# Antibody Fv designs against a DUF6471 domain-containing protein

The target is a DUF6471 domain-containing protein from Pseudomonadota.

Target sequence: MITQPDWTERASRYLKAELKRQGVTYDDLAARLNAIGFQETKASISNKISRGAFTAAFFLAALHVAGAQVVRIDDA

Starting Fv, with heavy chain (HC) and light chain (LC) each numbered sequentially: VH: EVQLVQSGAEVKKPGSSVKVSCKASGYDFKNYAIHWVRQAPGQSLEWIGYILPANGVTDYNQKFKNRATLTVDNPTNTAYMELSSLRSEDTAFYYCVNMDVASAYWGQGTLVTVSS VL: DIQLTQSPSTLSASVGDRVTITCRASESIEYEGKDDLTWFQQKPGKAPKLLMYAVDKLGSGVPSRFSGSGSGTEFTLTISSLQPDDFATYYCQQFLFGISSFGQGTKVEVK

All structures and binding outcomes here are computed predictions, and none comes from an assay.

## The CDR loops around target residues 34 to 40

Design 1 puts isoleucine in place of HC Val57, leucine in place of HC Val101 and glutamate in place of LC Asp35. It ranks lower than the starting Fv, which remains the incumbent. In CDR-H3, Val101 rests against target Asn34 and Gln39 and shares a backbone hydrogen bond with Asn34, whereas leucine keeps only the Gln39 contact. HC His35 also loses its hydrogen bond to the target Ala35 backbone. Ile57 adds contact with target Val65, and Glu35 keeps the backbone bond to target Gln39. A looser hold on the helix carrying Asn34 and Ala35 may be the cost, though no single substitution can be blamed.

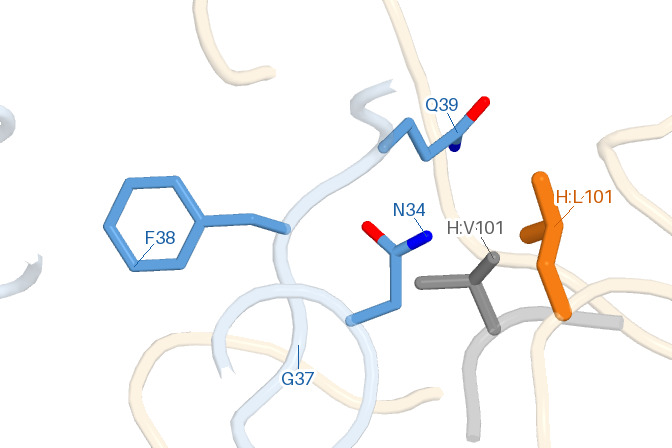
Leucine in place of HC Val101 beside target Asn34 and Gln39, with the old side chain gray, the new one orange and target residues blue. Dashes in these pictures mark polar contacts in a single prediction; some don't hold up in repeat predictions, and the text doesn't count them.

Design 2 has aspartate in place of LC Glu32 and serine in place of LC Asp36. Predicted binding is improved, and this becomes the incumbent. The shorter acid in CDR-L1 keeps the salt bridge to target Lys48 and still lies near the like charge of target Glu40. Serine, like the aspartate it replaces, only grazes target Gly37 and Gln39, while LC Phe95 gains contact with target Ala35. Shedding a negative charge near an acidic part of the target could help, but the contacts at the substituted positions show no clear cause.

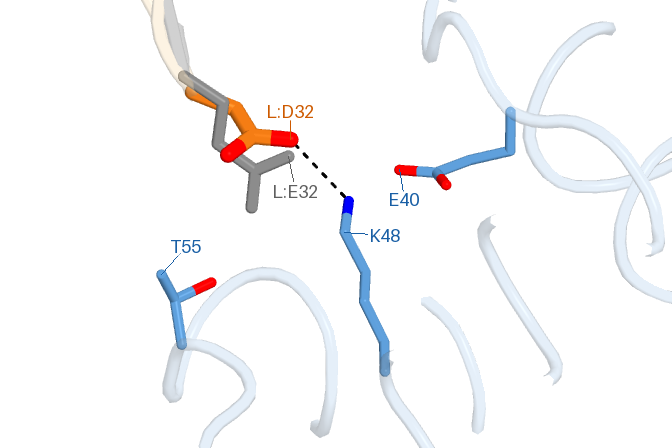
Aspartate in place of LC Glu32, with target Glu40, Lys48 and Thr55.

Design 3 introduces tryptophan in place of LC Tyr31, asparagine in place of LC Ala54 and tyrosine in place of LC Phe97. It underperforms the incumbent in silico by a wide margin. Tryptophan stays against target Phe38 and reaches Ala57 and Phe58, but gives up tyrosine's hydrogen bond to Thr55. In CDR-L3, Tyr97 retains target Ala57 while losing Phe38 and the backbone bond to Ile36. HC Val101 slips off target Asn34 and Phe38 too. Asn54 gains a hydrogen bond to target Gln39, which is not enough to compensate. The larger aromatics may crowd one another around Phe38.

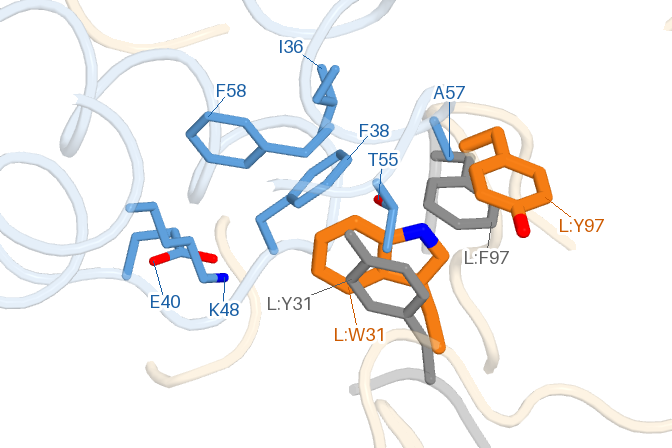
Tryptophan in place of LC Tyr31 and tyrosine in place of LC Phe97, with target Ile36, Phe38, Thr55, Ala57 and Phe58.

Design 4 carries tyrosine in place of HC Phe29, serine in place of HC Lys30 and methionine in place of LC Phe95. It ranks higher and takes over as incumbent. Neither CDR-H1 position touches the target consistently, before or after. Methionine keeps phenylalanine's contacts with target Ile36 and Gly37 but lets go of Ala35. HC Asn31 gains target Ala31, while HC Leu52, Asp100 and Val101 each lose some contact. A flexible hydrophobic side chain may fit well where the target helix ends, although an indirect effect through CDR-H1 is equally possible.

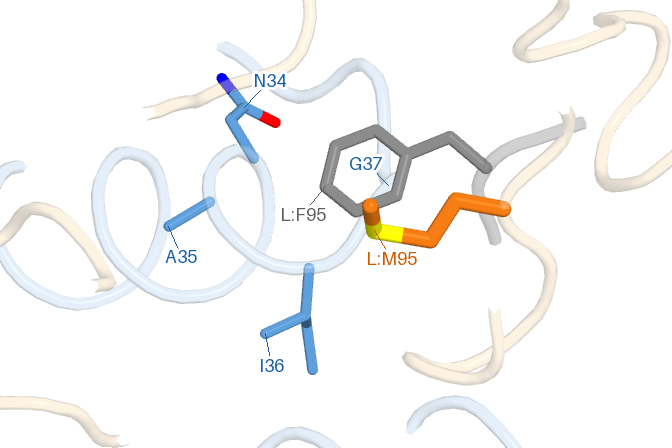
Methionine in place of LC Phe95, with target Ala35, Ile36 and Gly37.

## CDR-H1 and CDR-H2 against the target helices

Design 5 sets tryptophan in place of HC Asn55. Predicted binding is sharply reduced, so design 4 stands. The asparagine amide in CDR-H2 hydrogen-bonds to the backbone of target Val65 and Ala66 at the end of a helix. Tryptophan loses these bonds and leans on target Arg32 instead. Helix ends expose backbone groups that need polar partners, and a bulky ring is probably a poor stand-in for a compact amide.

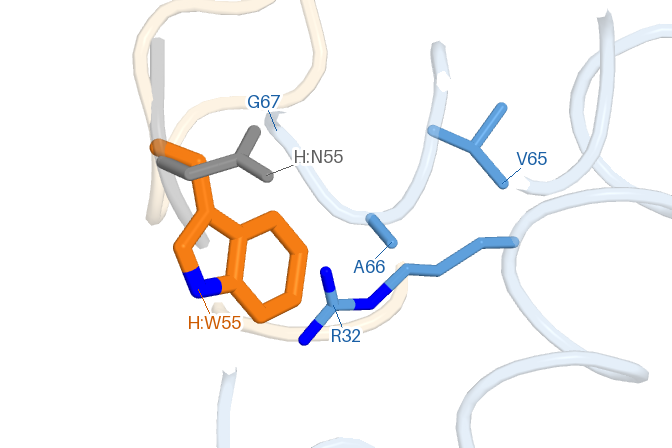
Tryptophan in place of HC Asn55, with target Arg32, Val65 and Ala66.

With valine in place of HC Tyr32, design 6 outperforms the incumbent in silico and replaces it. Either residue makes only glancing contact with target Ala35, and neighboring HC Asn31 loses its contact with target Ala31. The gain belongs to this substitution alone, yet the contacts do not explain it. Perhaps a compact, branched side chain lets CDR-H1 settle more comfortably.

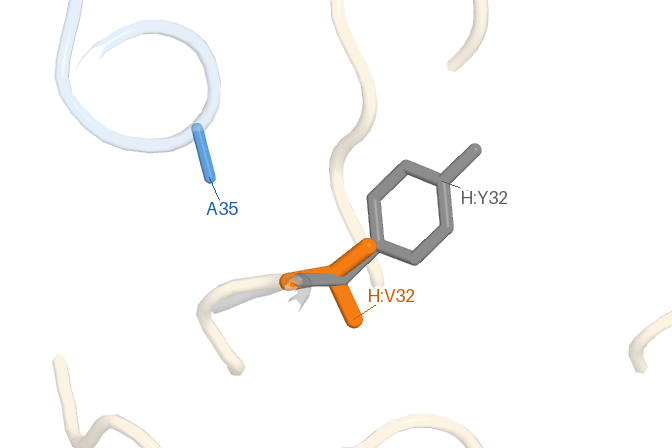
Valine in place of HC Tyr32, with target Ala35.

Design 7 takes serine in place of HC Asn55. It ranks lower, and design 6 is retained. Serine just brushes target Arg32, Val65 and Gly67, without asparagine's bonds to the Val65 and Ala66 backbone. HC Asn31 picks up contacts with target Asp28, Ala31 and Arg32, but these do not make up the difference. Since a large and a small replacement both lose ground, the position seems to need the reach and hydrogen bonding of the amide.

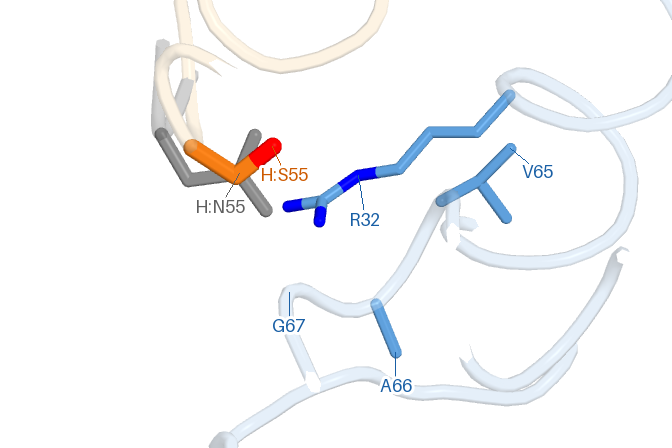
Serine in place of HC Asn55, with target Arg32, Val65, Ala66 and Gly67.

## The light chain near target Gln39 and Lys48

Design 8 has glutamate in place of LC Asp32 and valine in place of LC Phe97. Predicted binding is essentially unchanged, and the incumbent stays. Glutamate preserves both the salt bridge to target Lys48 and the closeness to Glu40. Valine loses the ring's contacts with target Phe38 and Ala57, while LC Tyr31 gains a hydrogen bond to target Thr55 and LC Lys34 one to the target Gln39 backbone. These changes may offset one another. Either acid appears workable at LC 32, which hints that Ser36 contributed to the gain in design 2.

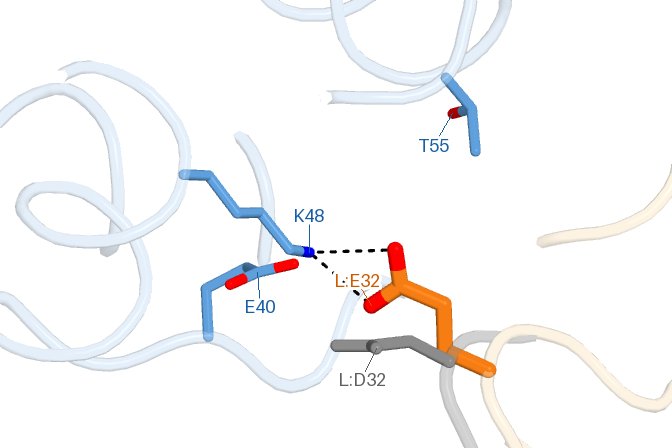
Glutamate in place of LC Asp32, with target Glu40, Lys48 and Thr55.

Design 9, with leucine in place of LC Lys34, ranks about level with the incumbent and is not carried forward. Both side chains lie against target Gln39. The nonpolar stretch of lysine probably supplies what this contact needs, with little contribution from its charge.

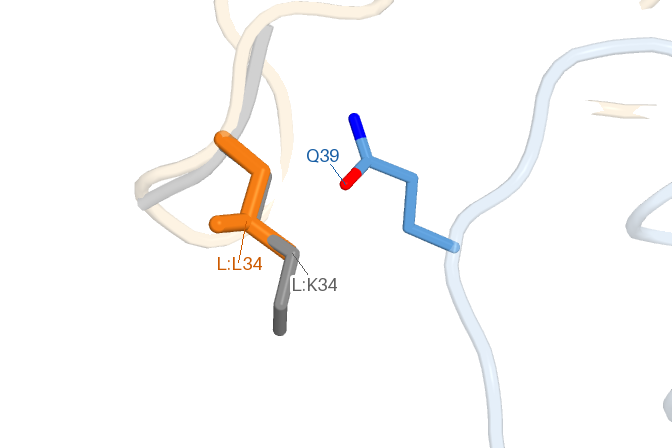
Leucine in place of LC Lys34, with target Gln39.

## Around target Ile36 and His64

Design 10 combines leucine in place of HC Tyr50 with glutamate in place of HC Asp59. It ranks far lower than the incumbent. In CDR-H2, Tyr50 both covers target Ile36 and hydrogen-bonds to His64, and leucine manages only the first. The longer Glu59 makes its own bond to His64, which aspartate scarcely reaches. However, HC His35 loses its bond to the target Ala35 backbone, and HC Asn55 its bond to Ala66. The tyrosine may help seat the heavy chain across both helices, though the two substitutions are not separated.

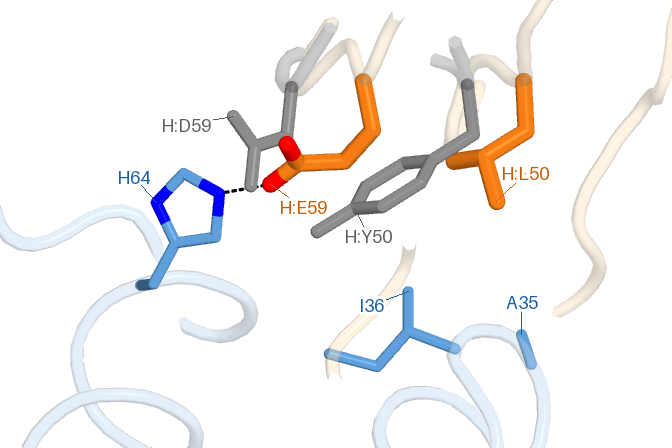
Leucine in place of HC Tyr50 and glutamate in place of HC Asp59, with target Ala35, Ile36 and His64.

Design 11 uses asparagine in place of LC Asp32 and glutamine in place of LC Ser36. Predicted binding is reduced. Neutral asparagine escapes the repulsion from target Glu40 but forfeits the Lys48 salt bridge, and LC Tyr31 now hydrogen-bonds to that lysine. In the incumbent, Ser36 nestles against target Gly37, just past the Ile36 helix, bonding to its backbone and to Gln39. Glutamine keeps the Gly37 contact and the Gln39 bond but not the backbone bond. Either lost interaction could account for the decline.

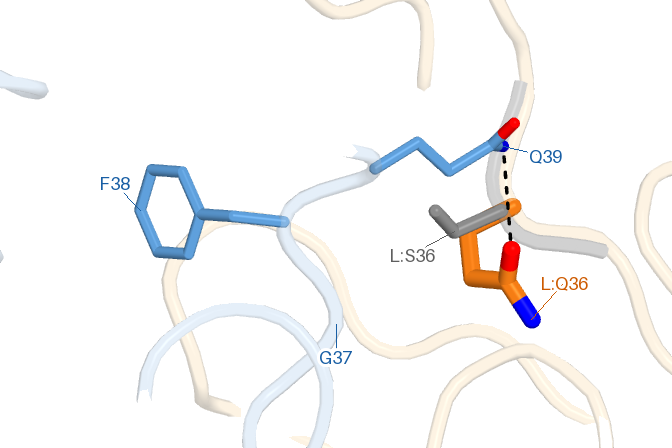
Glutamine in place of LC Ser36, with target Gly37, Phe38 and Gln39.

## Both chains across the target's helices and loop

Design 12 brings threonine in place of HC Ala54, arginine in place of HC Met99 and tryptophan in place of LC Tyr31. It underperforms the incumbent in silico. Thr54 and Arg99 remain at the fringe of target Arg32 and Ala35, respectively, so the new charge finds no partner on the target. Tryptophan extends from target Phe38 to Thr55 and Ala57, while LC Ser36 loses its bond to target Gln39. As in design 3, broader aromatic contact accompanies a poorer result, although the tryptophan is never tested alone.

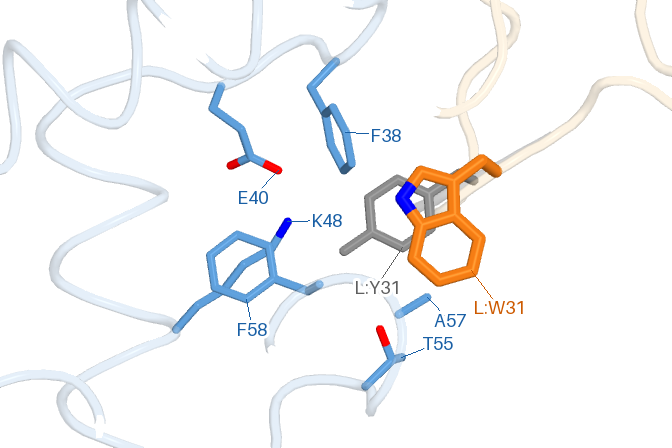
Tryptophan in place of LC Tyr31, with target Phe38, Thr55 and Ala57.

Design 13 places arginine in place of HC Tyr50 and aspartate in place of HC Asn55. Predicted binding is greatly reduced. The complex cannot be modelled reliably, so the new contacts are unknown. Arginine would bring a charge to the spot where tyrosine meets hydrophobic target Ile36. Aspartate lacks asparagine's ability to donate hydrogen bonds to backbone carbonyls such as those of target Val65 and Ala66. Either mismatch could be responsible.

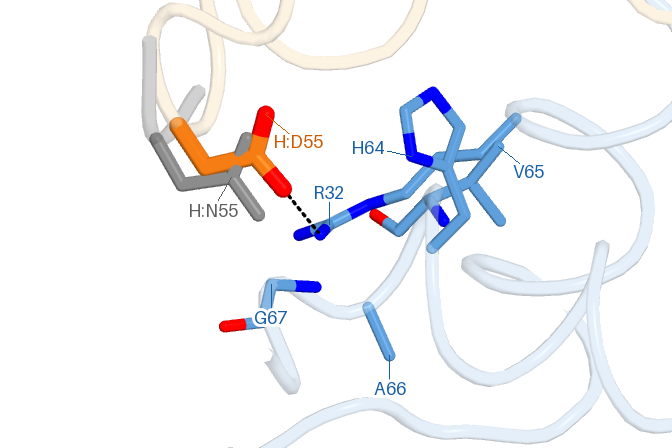
Aspartate in place of HC Asn55, with target His64, Val65 and Ala66.

Design 14 has glycine in place of HC Val32, glutamate in place of LC Tyr31 and serine in place of LC Asp35. It ranks lower than design 6. Glu31 still touches target Phe38 but brings another negative charge close to Glu40. Ser35 keeps the bond to target Gln39, as expected of an interaction made through the binder's backbone. Glycine stays marginal to target Ala35 and may loosen CDR-H1. Charge repulsion is the most visible suspect, though not an isolated one.

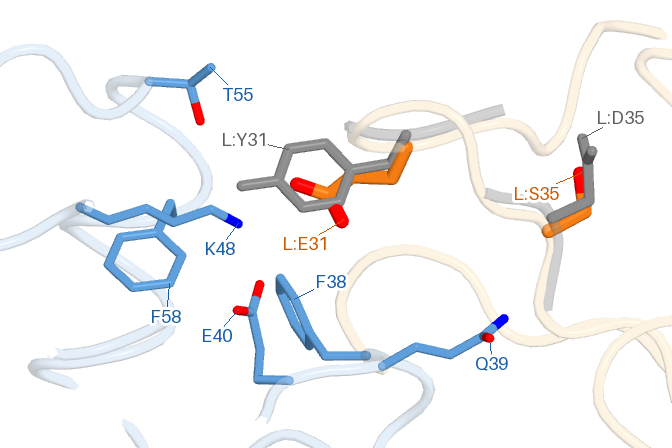
Glutamate in place of LC Tyr31 and serine in place of LC Asp35, with target Phe38, Gln39 and Glu40.

Design 15 puts tyrosine in place of HC Val32, glutamine in place of LC Lys34 and glutamine in place of LC Ser36. It falls far below the incumbent in silico. Tyr32 reverses the favorable substitution of design 6, again hardly touching target Ala35. Gln34 maintains contact with target Gln39. Gln36 also engages Gln39 but abandons target Gly37 and its backbone. LC Asp35 loses its backbone bond to Gln39, and HC Val101 loses target Asn34. The longer side chain at LC 36 may push CDR-L1 out of position, adding to the cost of the tyrosine.

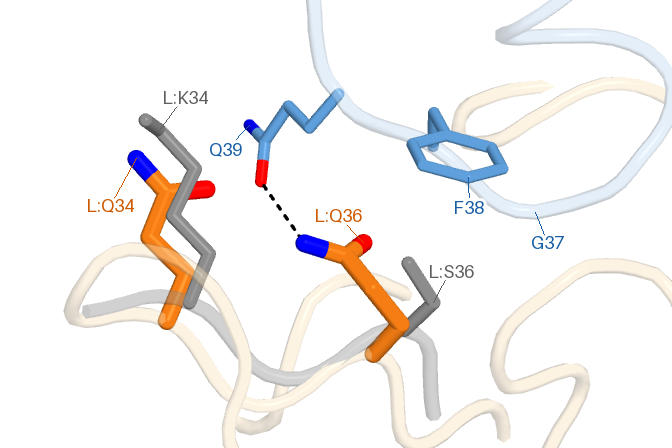
Glutamine in place of LC Ser36 and of LC Lys34, with target Gly37, Phe38 and Gln39.

## The whole interface

Design 6 is the best overall, ranking far higher than the starting Fv, with a confidently predicted interface. It carries HC Tyr29, Ser30 and Val32, together with LC Asp32, Ser36 and Met95.

Final sequence: VH: EVQLVQSGAEVKKPGSSVKVSCKASGYDYSNVAIHWVRQAPGQSLEWIGYILPANGVTDYNQKFKNRATLTVDNPTNTAYMELSSLRSEDTAFYYCVNMDVASAYWGQGTLVTVSS VL: DIQLTQSPSTLSASVGDRVTITCRASESIEYDGKDSLTWFQQKPGKAPKLLMYAVDKLGSGVPSRFSGSGSGTEFTLTISSLQPDDFATYYCQQMLFGISSFGQGTKVEVK

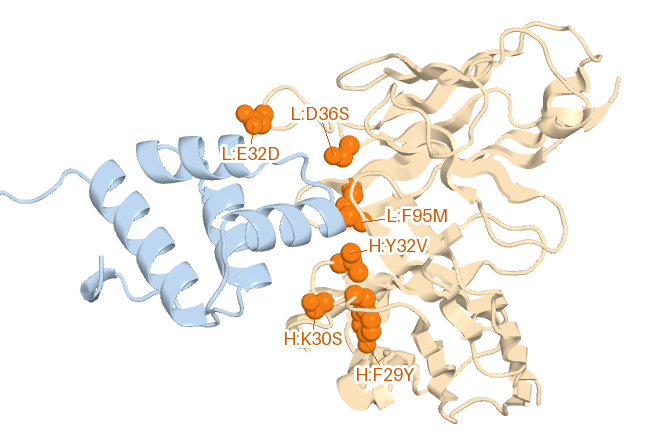
The final complex, with the target pale blue, the binder pale orange and side chains that differ from the start as orange spheres.

The predictions favor a binder that grips target residues 34 to 39 and the helix end at residues 64 to 66. On the heavy chain, this means the amide of Asn55 against the target Val65 and Ala66 backbone, and Tyr50 bridging target Ile36 and His64. Better designs also keep HC His35 bonded to the target Ala35 backbone. Compact Val101 suits target Asn34, and valine is preferred to tyrosine at HC 32.

On the light chain, the predictions favor an acid at 32 for target Lys48, a small polar serine at 36 for Gly37 and Gln39, and Tyr31 beside Phe38. Hydrophobic Met95 covers target Ile36 and Gly37, while Gly98 and Asp35 supply backbone bonds to Ile36 and Gln39. LC 34 tolerates leucine, and LC 97 accepts valine, at least alongside Glu32.

The clearest thing to avoid is replacing HC Asn55. Evidence from combined substitutions also argues against replacing HC Tyr50, enlarging the aromatics around target Phe38, lengthening LC 36 and adding negative charge near target Glu40. Extra contact seldom makes up for lost backbone hydrogen bonds in these predictions.